The target is the protein annotated as Bacteriocin-protection, YdeI or OmpD-Associated.

Target sequence: MKFRTTVILGGKTATGIPVPPEVVASLGSGKKPAVKVTINGYTYASTVAVMGGQFMLPLSAENRKGAGVSAGEEIEVELAPDNEPREVAVPPDFSEALDREPAARSFFDGLSYSNKRRFVLSIEDAKTAETRQRRISKSVQTLSEGRIQ

Starting minibinder: SNDDNLIDDASLDEILRRVEAIMEAVERGDFDEARRRVMALHRFVRRRVRSRSVREYVEDVKEFIVELPDPRELRWGLEFLRDYLREVRRRR

The predicted pose of the binder on its target:
Amino acid sequence: MKFRTTVILGGKTATGIPVPPEVVASLGSGKKPAVKVTINGYTYASTVAVMGGQFMLPLSAENRKGAGVSAGEEIEVELAPDNEPREVAVPPDFSEALDREPAARSFFDGLSYSNKRRFVLSIEDAKTAETRQRRISKSVQTLSEGRIQ
Amino acid sequence: SNDDNLIDDASLDEILRRVEAIMEAVERGDFDEARRRVMALHRFVRRRVRSRSVREYVEDVKEFIVELPDPRELRWGLEFLRDYLREVRRRR
């Protein structure tokens, strides 16, 4: 599925790619389809979001550099359904911490893909080792109590 | 154009302050606090702000914290909202 659009810049950090509603409908996965996005031969995985009543693909700085695009640029975008298995890659340090708390491991393993992903991404997004360890400890505590937040 | 005039500078400043506080809660991993603050922001905007775009964006941010609380998606949505509000101020 190919279409042309303009990279929207909301500022220095939040860029997005508007996606026509007919393209979202053609993917057959509701309003938030998981997709492979290809721009200038660069491919990355993403999920269509709704922002401001408009379908958008978030476009990180990493993917902007990989695709060689800038805000305000008109680009051609190719979307394909992302049919990869919905497994979450759990970092080894988080996995080890979960294993030390059987209640937390059991609760985590029973979570939906979205909830598992949320915990992992929060841990992966930590800027320092100290913050990462704090988030692992908090996550394991929350999970051992049977809570997702 | 006309929608930009349906929010005053005091409301813009207040929303920006609240967005920063939500982002800080997300950075700490305190999603209970982040949720409470998103819901309070939504109530503030619904009651005090007539700008259609601002109301829609804040509704969308609320949906991120309620439906799929992905820290990366929530941060992106908050940054998008912040960037939008700064642009509204610049245009006026």

All structures here were predicted, and every binding outcome was computed from them rather than measured.

The first variant combined R35A, E67K and F80I, and the modelled interface stayed about the same. In a shifted pose, binder K67 reached target K32, T47 and S114, but also sat near the like charge of target R118. I80 kept the phenylalanine's contact with target M51 and traded target A14 and M56 for G10, while A35 only grazed the target. Gains and losses may have cancelled, and the starting design was kept.

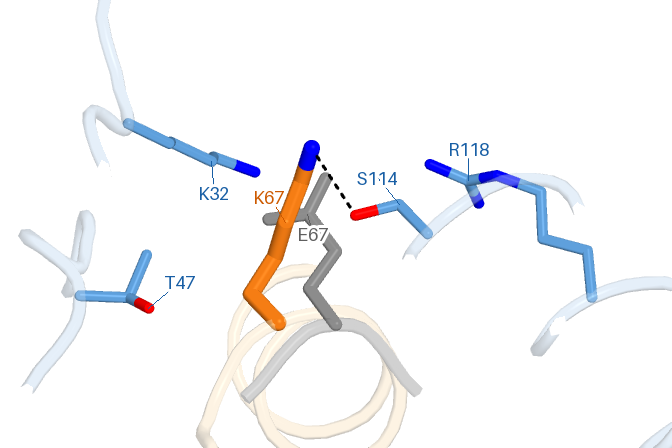
E67K beside target K32, T47, S114 and R118, with the old side chain gray, the new one orange and target residues blue. Each close-up shows one of several predicted models, with close polar atoms joined by dashes; the discussion ignores those that don't recur across predictions.

With P69K, W76R and F80A, the modelled interface deteriorated sharply, and no reliable pose was found. Binder W76 and F80, both on helix 5, had covered target A14, M51 and M56, and W76 had also hydrogen-bonded to the backbone of target T15. A charged arginine and a small alanine probably suited this nonpolar patch poorly.

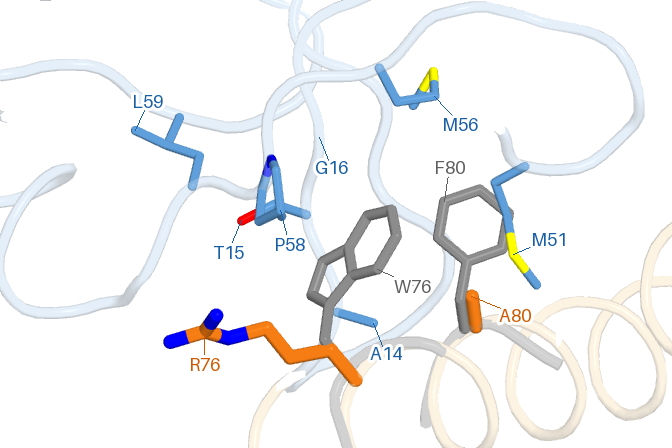
W76R and F80A on the earlier pose, near target A14, T15, M51, M56 and P58.

E56R and P69A together improved the modelled interface. Binder R56 rested against target G52, which the glutamate had only brushed, and loop residue A69 made a backbone hydrogen bond to target S114. As the pose moved, binder D60 gained a hydrogen bond to the backbone of target G53, and binder V61 met target M51. Removing the proline may have let the loop adjust, though neither mutation was tested alone. Both were carried forward.

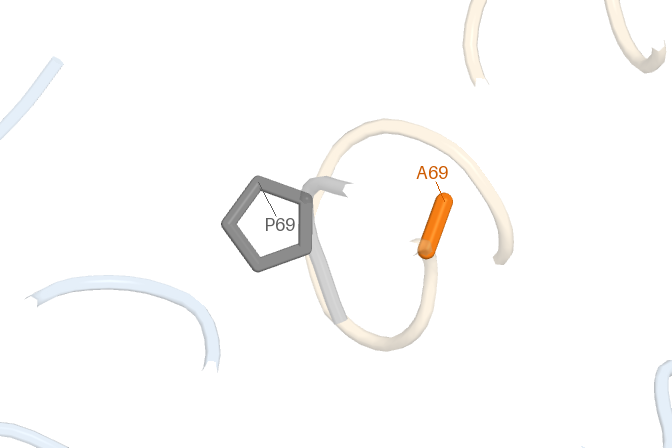
P69A, with the old binder laid onto the new pose and no target residue near enough to draw.

Next came F31M, R35E and W76R, and the modelled interface deteriorated greatly. The binder could no longer be placed with confidence. Its F31 had lain against target R118, L121 and S122, and its R35 against target Q149. A second collapse involving W76R pointed to the tryptophan's site, without excluding the other mutations.

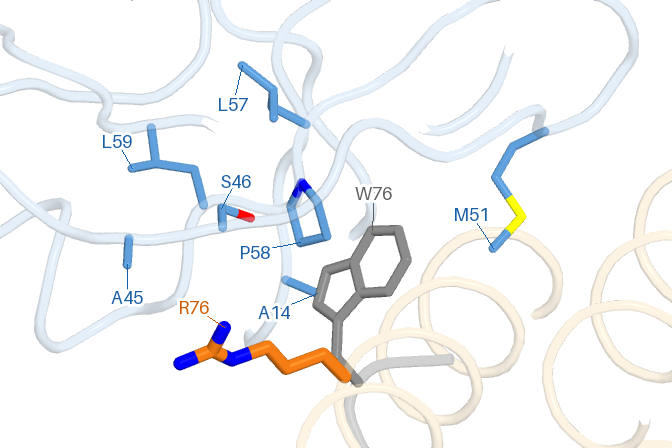
W76R among target A14, M51, L57 and P58.

A variant carrying N2Y, D70E and D83G improved the modelled interface. Binder E70 kept the salt bridge to target R117 and, perhaps through its extra methylene, also leaned on target R117 and L121. G83 gave up most of the aspartate's contacts with the target's G10–T13 loop, while binder E79 gained a hydrogen bond to the backbone of target K12. Y2 made no lasting contact. This became the best design so far.

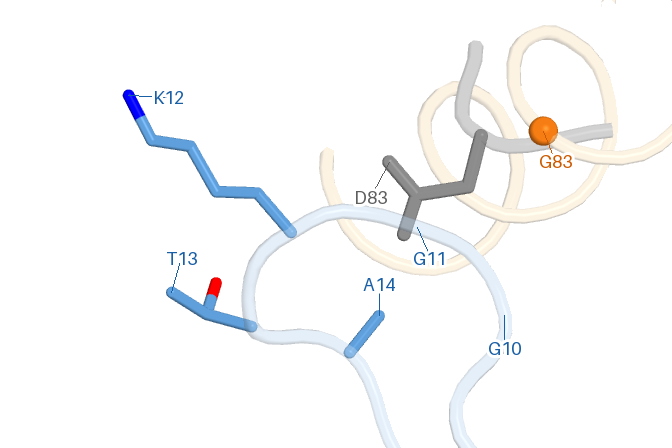
D83G beside the target loop from G10 to A14.

D32G, E70D and E79Y left the modelled interface essentially unchanged. Binder D70 lost the salt bridge to target R117, and Y79 stayed against target A14 without the glutamate's hydrogen bonds to target K12, T13 and A14. Binder position 32 remained peripheral. Those polar contacts thus seemed dispensable here, but the mutations were not kept.

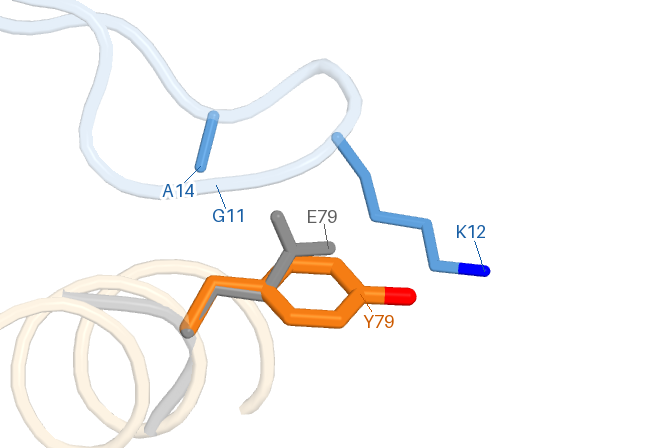
E79Y near target G11, K12 and A14.

After G29W, D60V and E73Y, the modelled interface deteriorated severely, leaving no credible pose. Binder G29 and E73 had hardly touched the target, whereas D60 had hydrogen-bonded to the backbone of target G52 and G53. A carboxylate suits the exposed amides of a glycine loop and valine cannot bond to them, which made D60V the likeliest cause.

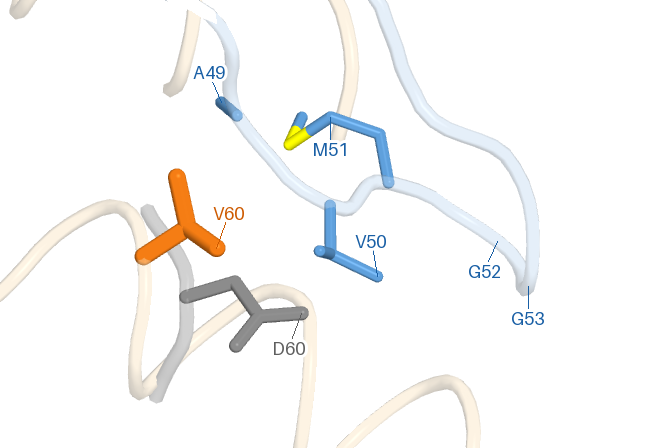
D60V beside target V50, M51, G52 and G53.

The combination of G29E, R56N and W76F held the modelled interface steady. Binder F76 lacked the hydrogen bond to target T15 but still covered target M51, M56 and P58, suggesting that an aromatic face mattered more than that bond. N56 let go of target G52 and G53, and E29 made no regular contact. The best design so far was retained.

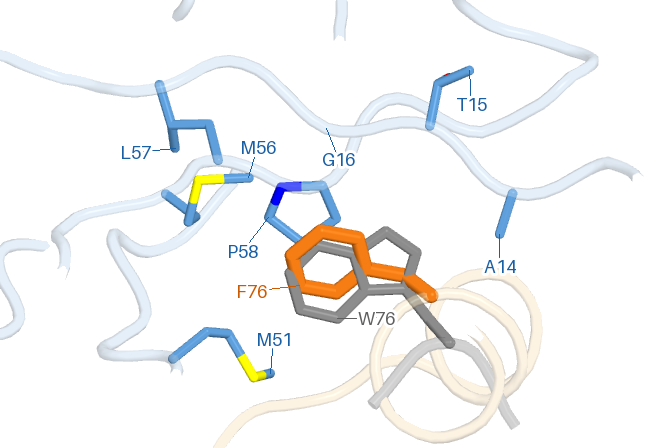
W76F against target T15, G16, M51, M56 and P58.

D60I, V61I and W76L made the modelled interface deteriorate heavily, and the prediction settled on no trustworthy pose. Binder I60 could not replace the aspartate's bonds to the target's glycine loop, I61 added bulk where valine had met target M51, and L76 offered no flat ring. Any of these could have contributed.

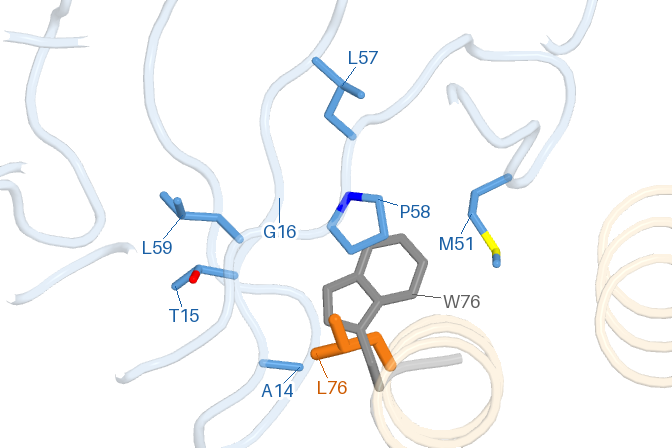
W76L on the earlier pose, near target A14, T15, M51 and P58.

When R28V, V61S and E70Q were introduced, the modelled interface deteriorated markedly. Binder S61 barely reached target M51, and the neutral Q70 exchanged the salt bridge with target R117 for contact with target R86. The pose shifted, and binder position 28 stayed out of contact. Since that salt bridge had been lost harmlessly before, a polar serine beside the methionine seemed the more plausible problem.

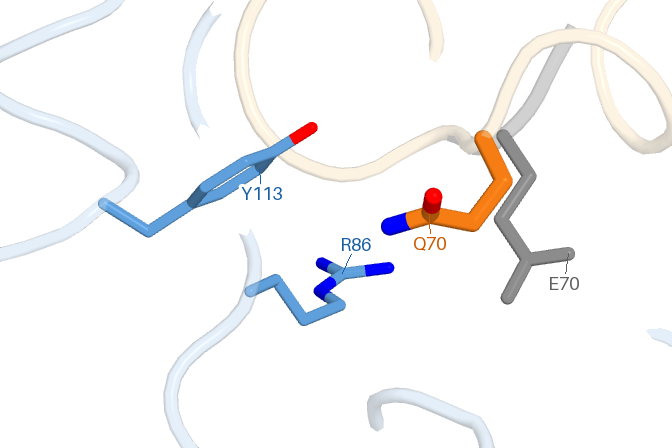
E70Q with target R86 and Y113.

Three tyrosines, F64Y, L68Y and F80Y, caused the modelled interface to deteriorate. Binder Y64 kept target A49 and M51 but lost P58, and Y68 lay against target K32 instead of A49. Y80 moved away from target I8, G10 and T15 toward M51 and M56. The hydroxyls may have been awkward on this largely nonpolar surface.

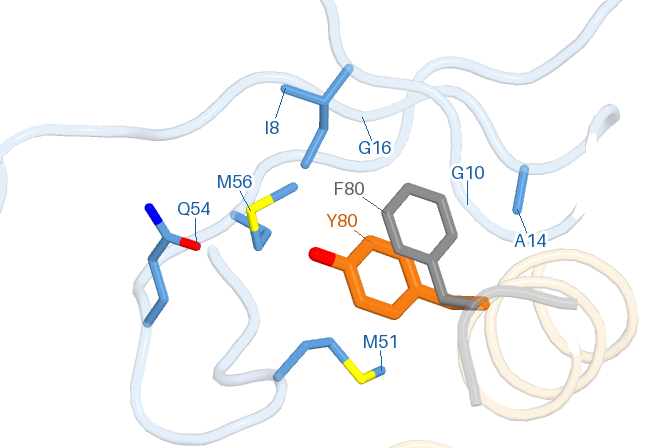
F80Y among target I8, G10, A14, M51 and M56.

R35I, R56K and F80A followed, with a large deterioration of the modelled interface. Binder F80 had spanned target I8, G10, A14 and T15, whereas A80 only skimmed A14, and neighbouring binder W76 lost target M56. K56 kept target G52 but not G53, and I35 lay against target R118 and Q149. The space vacated by the ring was probably the main cost.

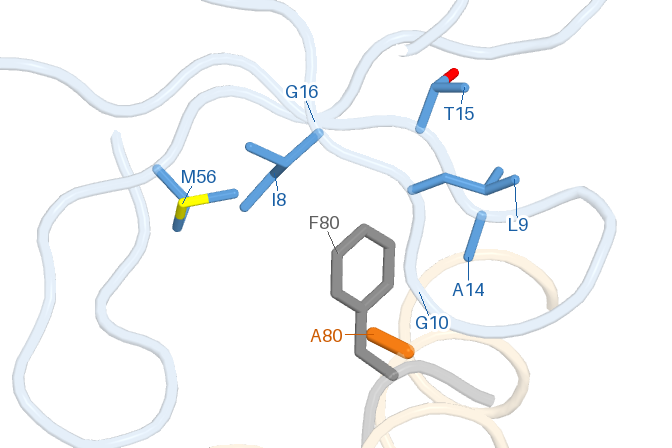
F80A facing target I8, G10, A14 and T15.

Y57F with F80M made little difference to the modelled interface. Binder F57 touched target M51 and G52 just as the tyrosine had, so the hydroxyl appeared unnecessary. M80 still reached target G10 and A14, suggesting that a long nonpolar chain could stand in for the ring. Neither mutation was adopted.

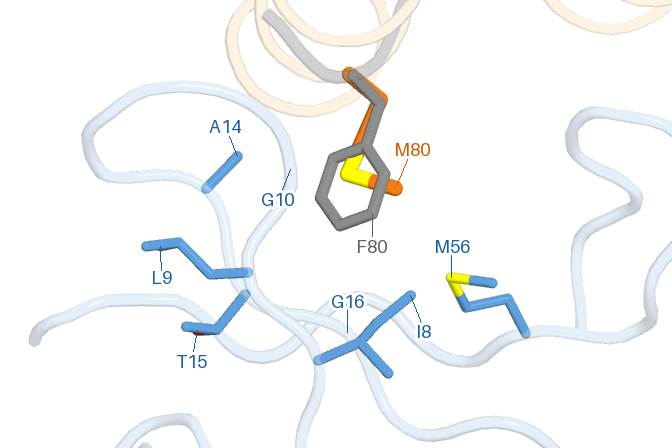
F80M facing target I8, G10, A14 and T15.

With F31P, L68N and E87R, the modelled interface improved greatly. The mutated residues' own contacts did not explain this: binder P31 lost target S122, N68 left target A49 and only brushed S114, and R87 just reached target L9 and G10. Elsewhere, binder R72 gained a salt bridge to target E62 and binder W76 extended onto target A49, so the benefit may have been indirect. All three mutations entered the best design so far.

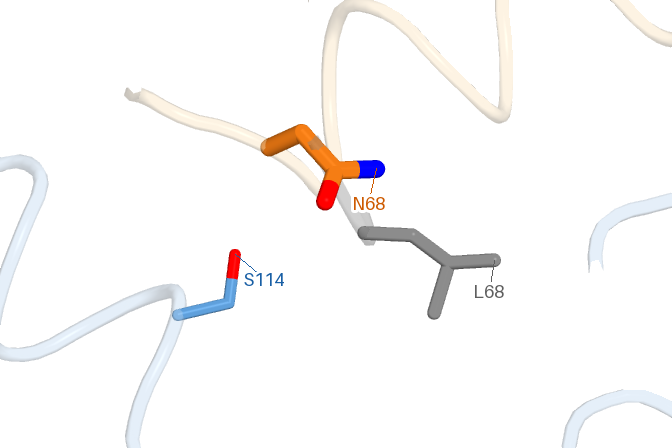
L68N near target S114, with the old binder laid onto the new pose.

G29Y, Y57V and D60N brought a steep deterioration of the modelled interface, with no dependable pose. Binder G29 had been marginal, but Y57 had covered target M51 and G52, which valine may have been too short to do. Asparagine preserved the size of binder D60 without its charge, hinting that the backbone of target G52 and G53 favored a carboxylate in particular.

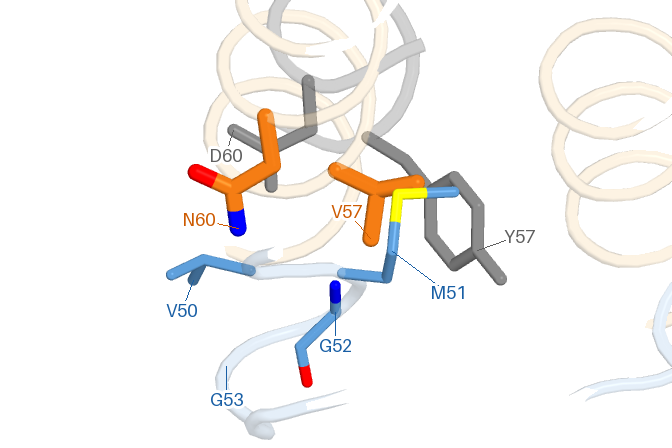
D60N and Y57V beside target V50, M51, G52 and G53.

In the variant with R56H, E63D and F80V, the modelled interface deteriorated. Binder H56 lost contact with target G52 and G53, and the shorter D63 no longer formed a salt bridge to target K32. V80 touched only target M51, where phenylalanine had reached target G10, A14, T15 and M56. Reduced reach at any of these positions could have been responsible.

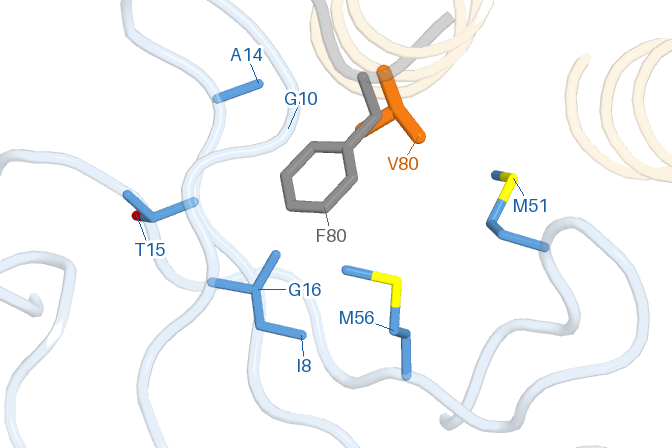
F80V among target G10, A14, T15, M51 and M56.

P31D, E79K and F80V led the modelled interface to deteriorate sharply. Binder K79 lost the glutamate's hydrogen bonds to target K12, T13 and A14, V80 again met only target M51, and D31 made no stable contact. The pose shifted, and the salt bridges to target K32 and E62 disappeared. Because tyrosine had been tolerated at binder position 79, a positive charge near target K12 may have mattered more than the missing bonds.

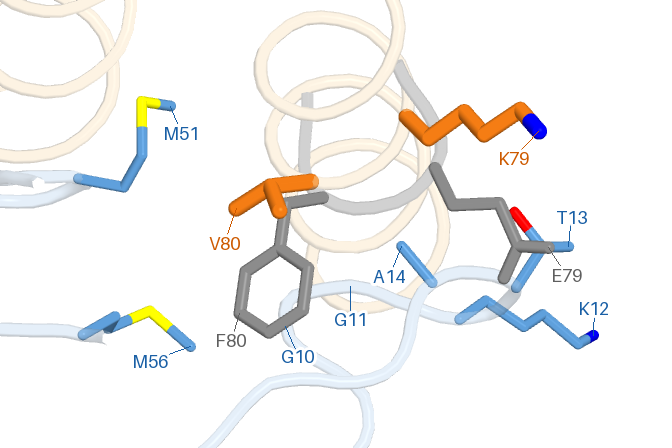
F80V and E79K near target K12, T13, A14 and M51.

The best design overall carried N2Y, F31P, E56R, L68N, P69A, D70E, D83G and E87R. Its interface was confidently predicted and much improved over the start.

Final sequence: SYDDNLIDDASLDEILRRVEAIMEAVERGDPDEARRRVMALHRFVRRRVRSRSVRRYVEDVKEFIVENAEPRELRWGLEFLRGYLRRVRRRR

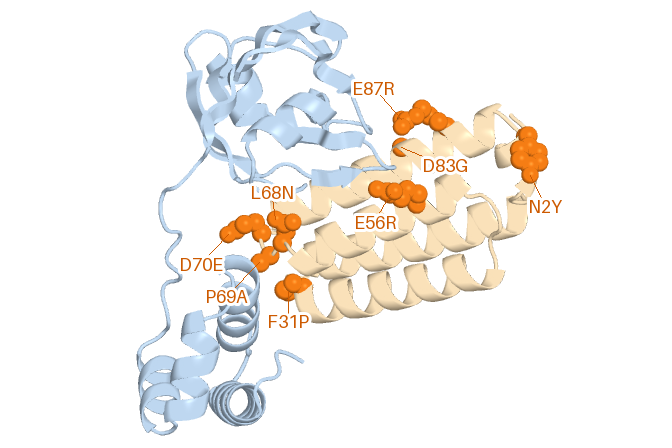
The final complex, with the target pale blue, the binder pale orange and side chains that differ from the start as orange spheres.

The predictions favor a binder that covers the target's nonpolar patch of A14, A49, M51, M56 and P58, although each preference is inferred from mutations made in groups. On binder helix 5, that means an aromatic ring at position 76 (tryptophan or phenylalanine) and a sizeable nonpolar residue at 80 (phenylalanine, with methionine or isoleucine tolerated). On binder helix 4, it means an aromatic residue at 57, valine at 61 and phenylalanine at 64 around target M51, plus aspartate at 60 to bond with the backbone of target G52 and G53.

Around this core, the favored design pairs binder E63 and E67 with target K32, binder E70 with target R117, binder R72 with target E62, and binder E79 with the target's K12–A14 backbone, though the contacts at 70 and 79 appeared expendable. In the binder, the predictions argue against replacing D60, and against arginine or leucine at 76, alanine, valine or tyrosine at 80, valine at 57, serine or isoleucine at 61, and lysine at 79.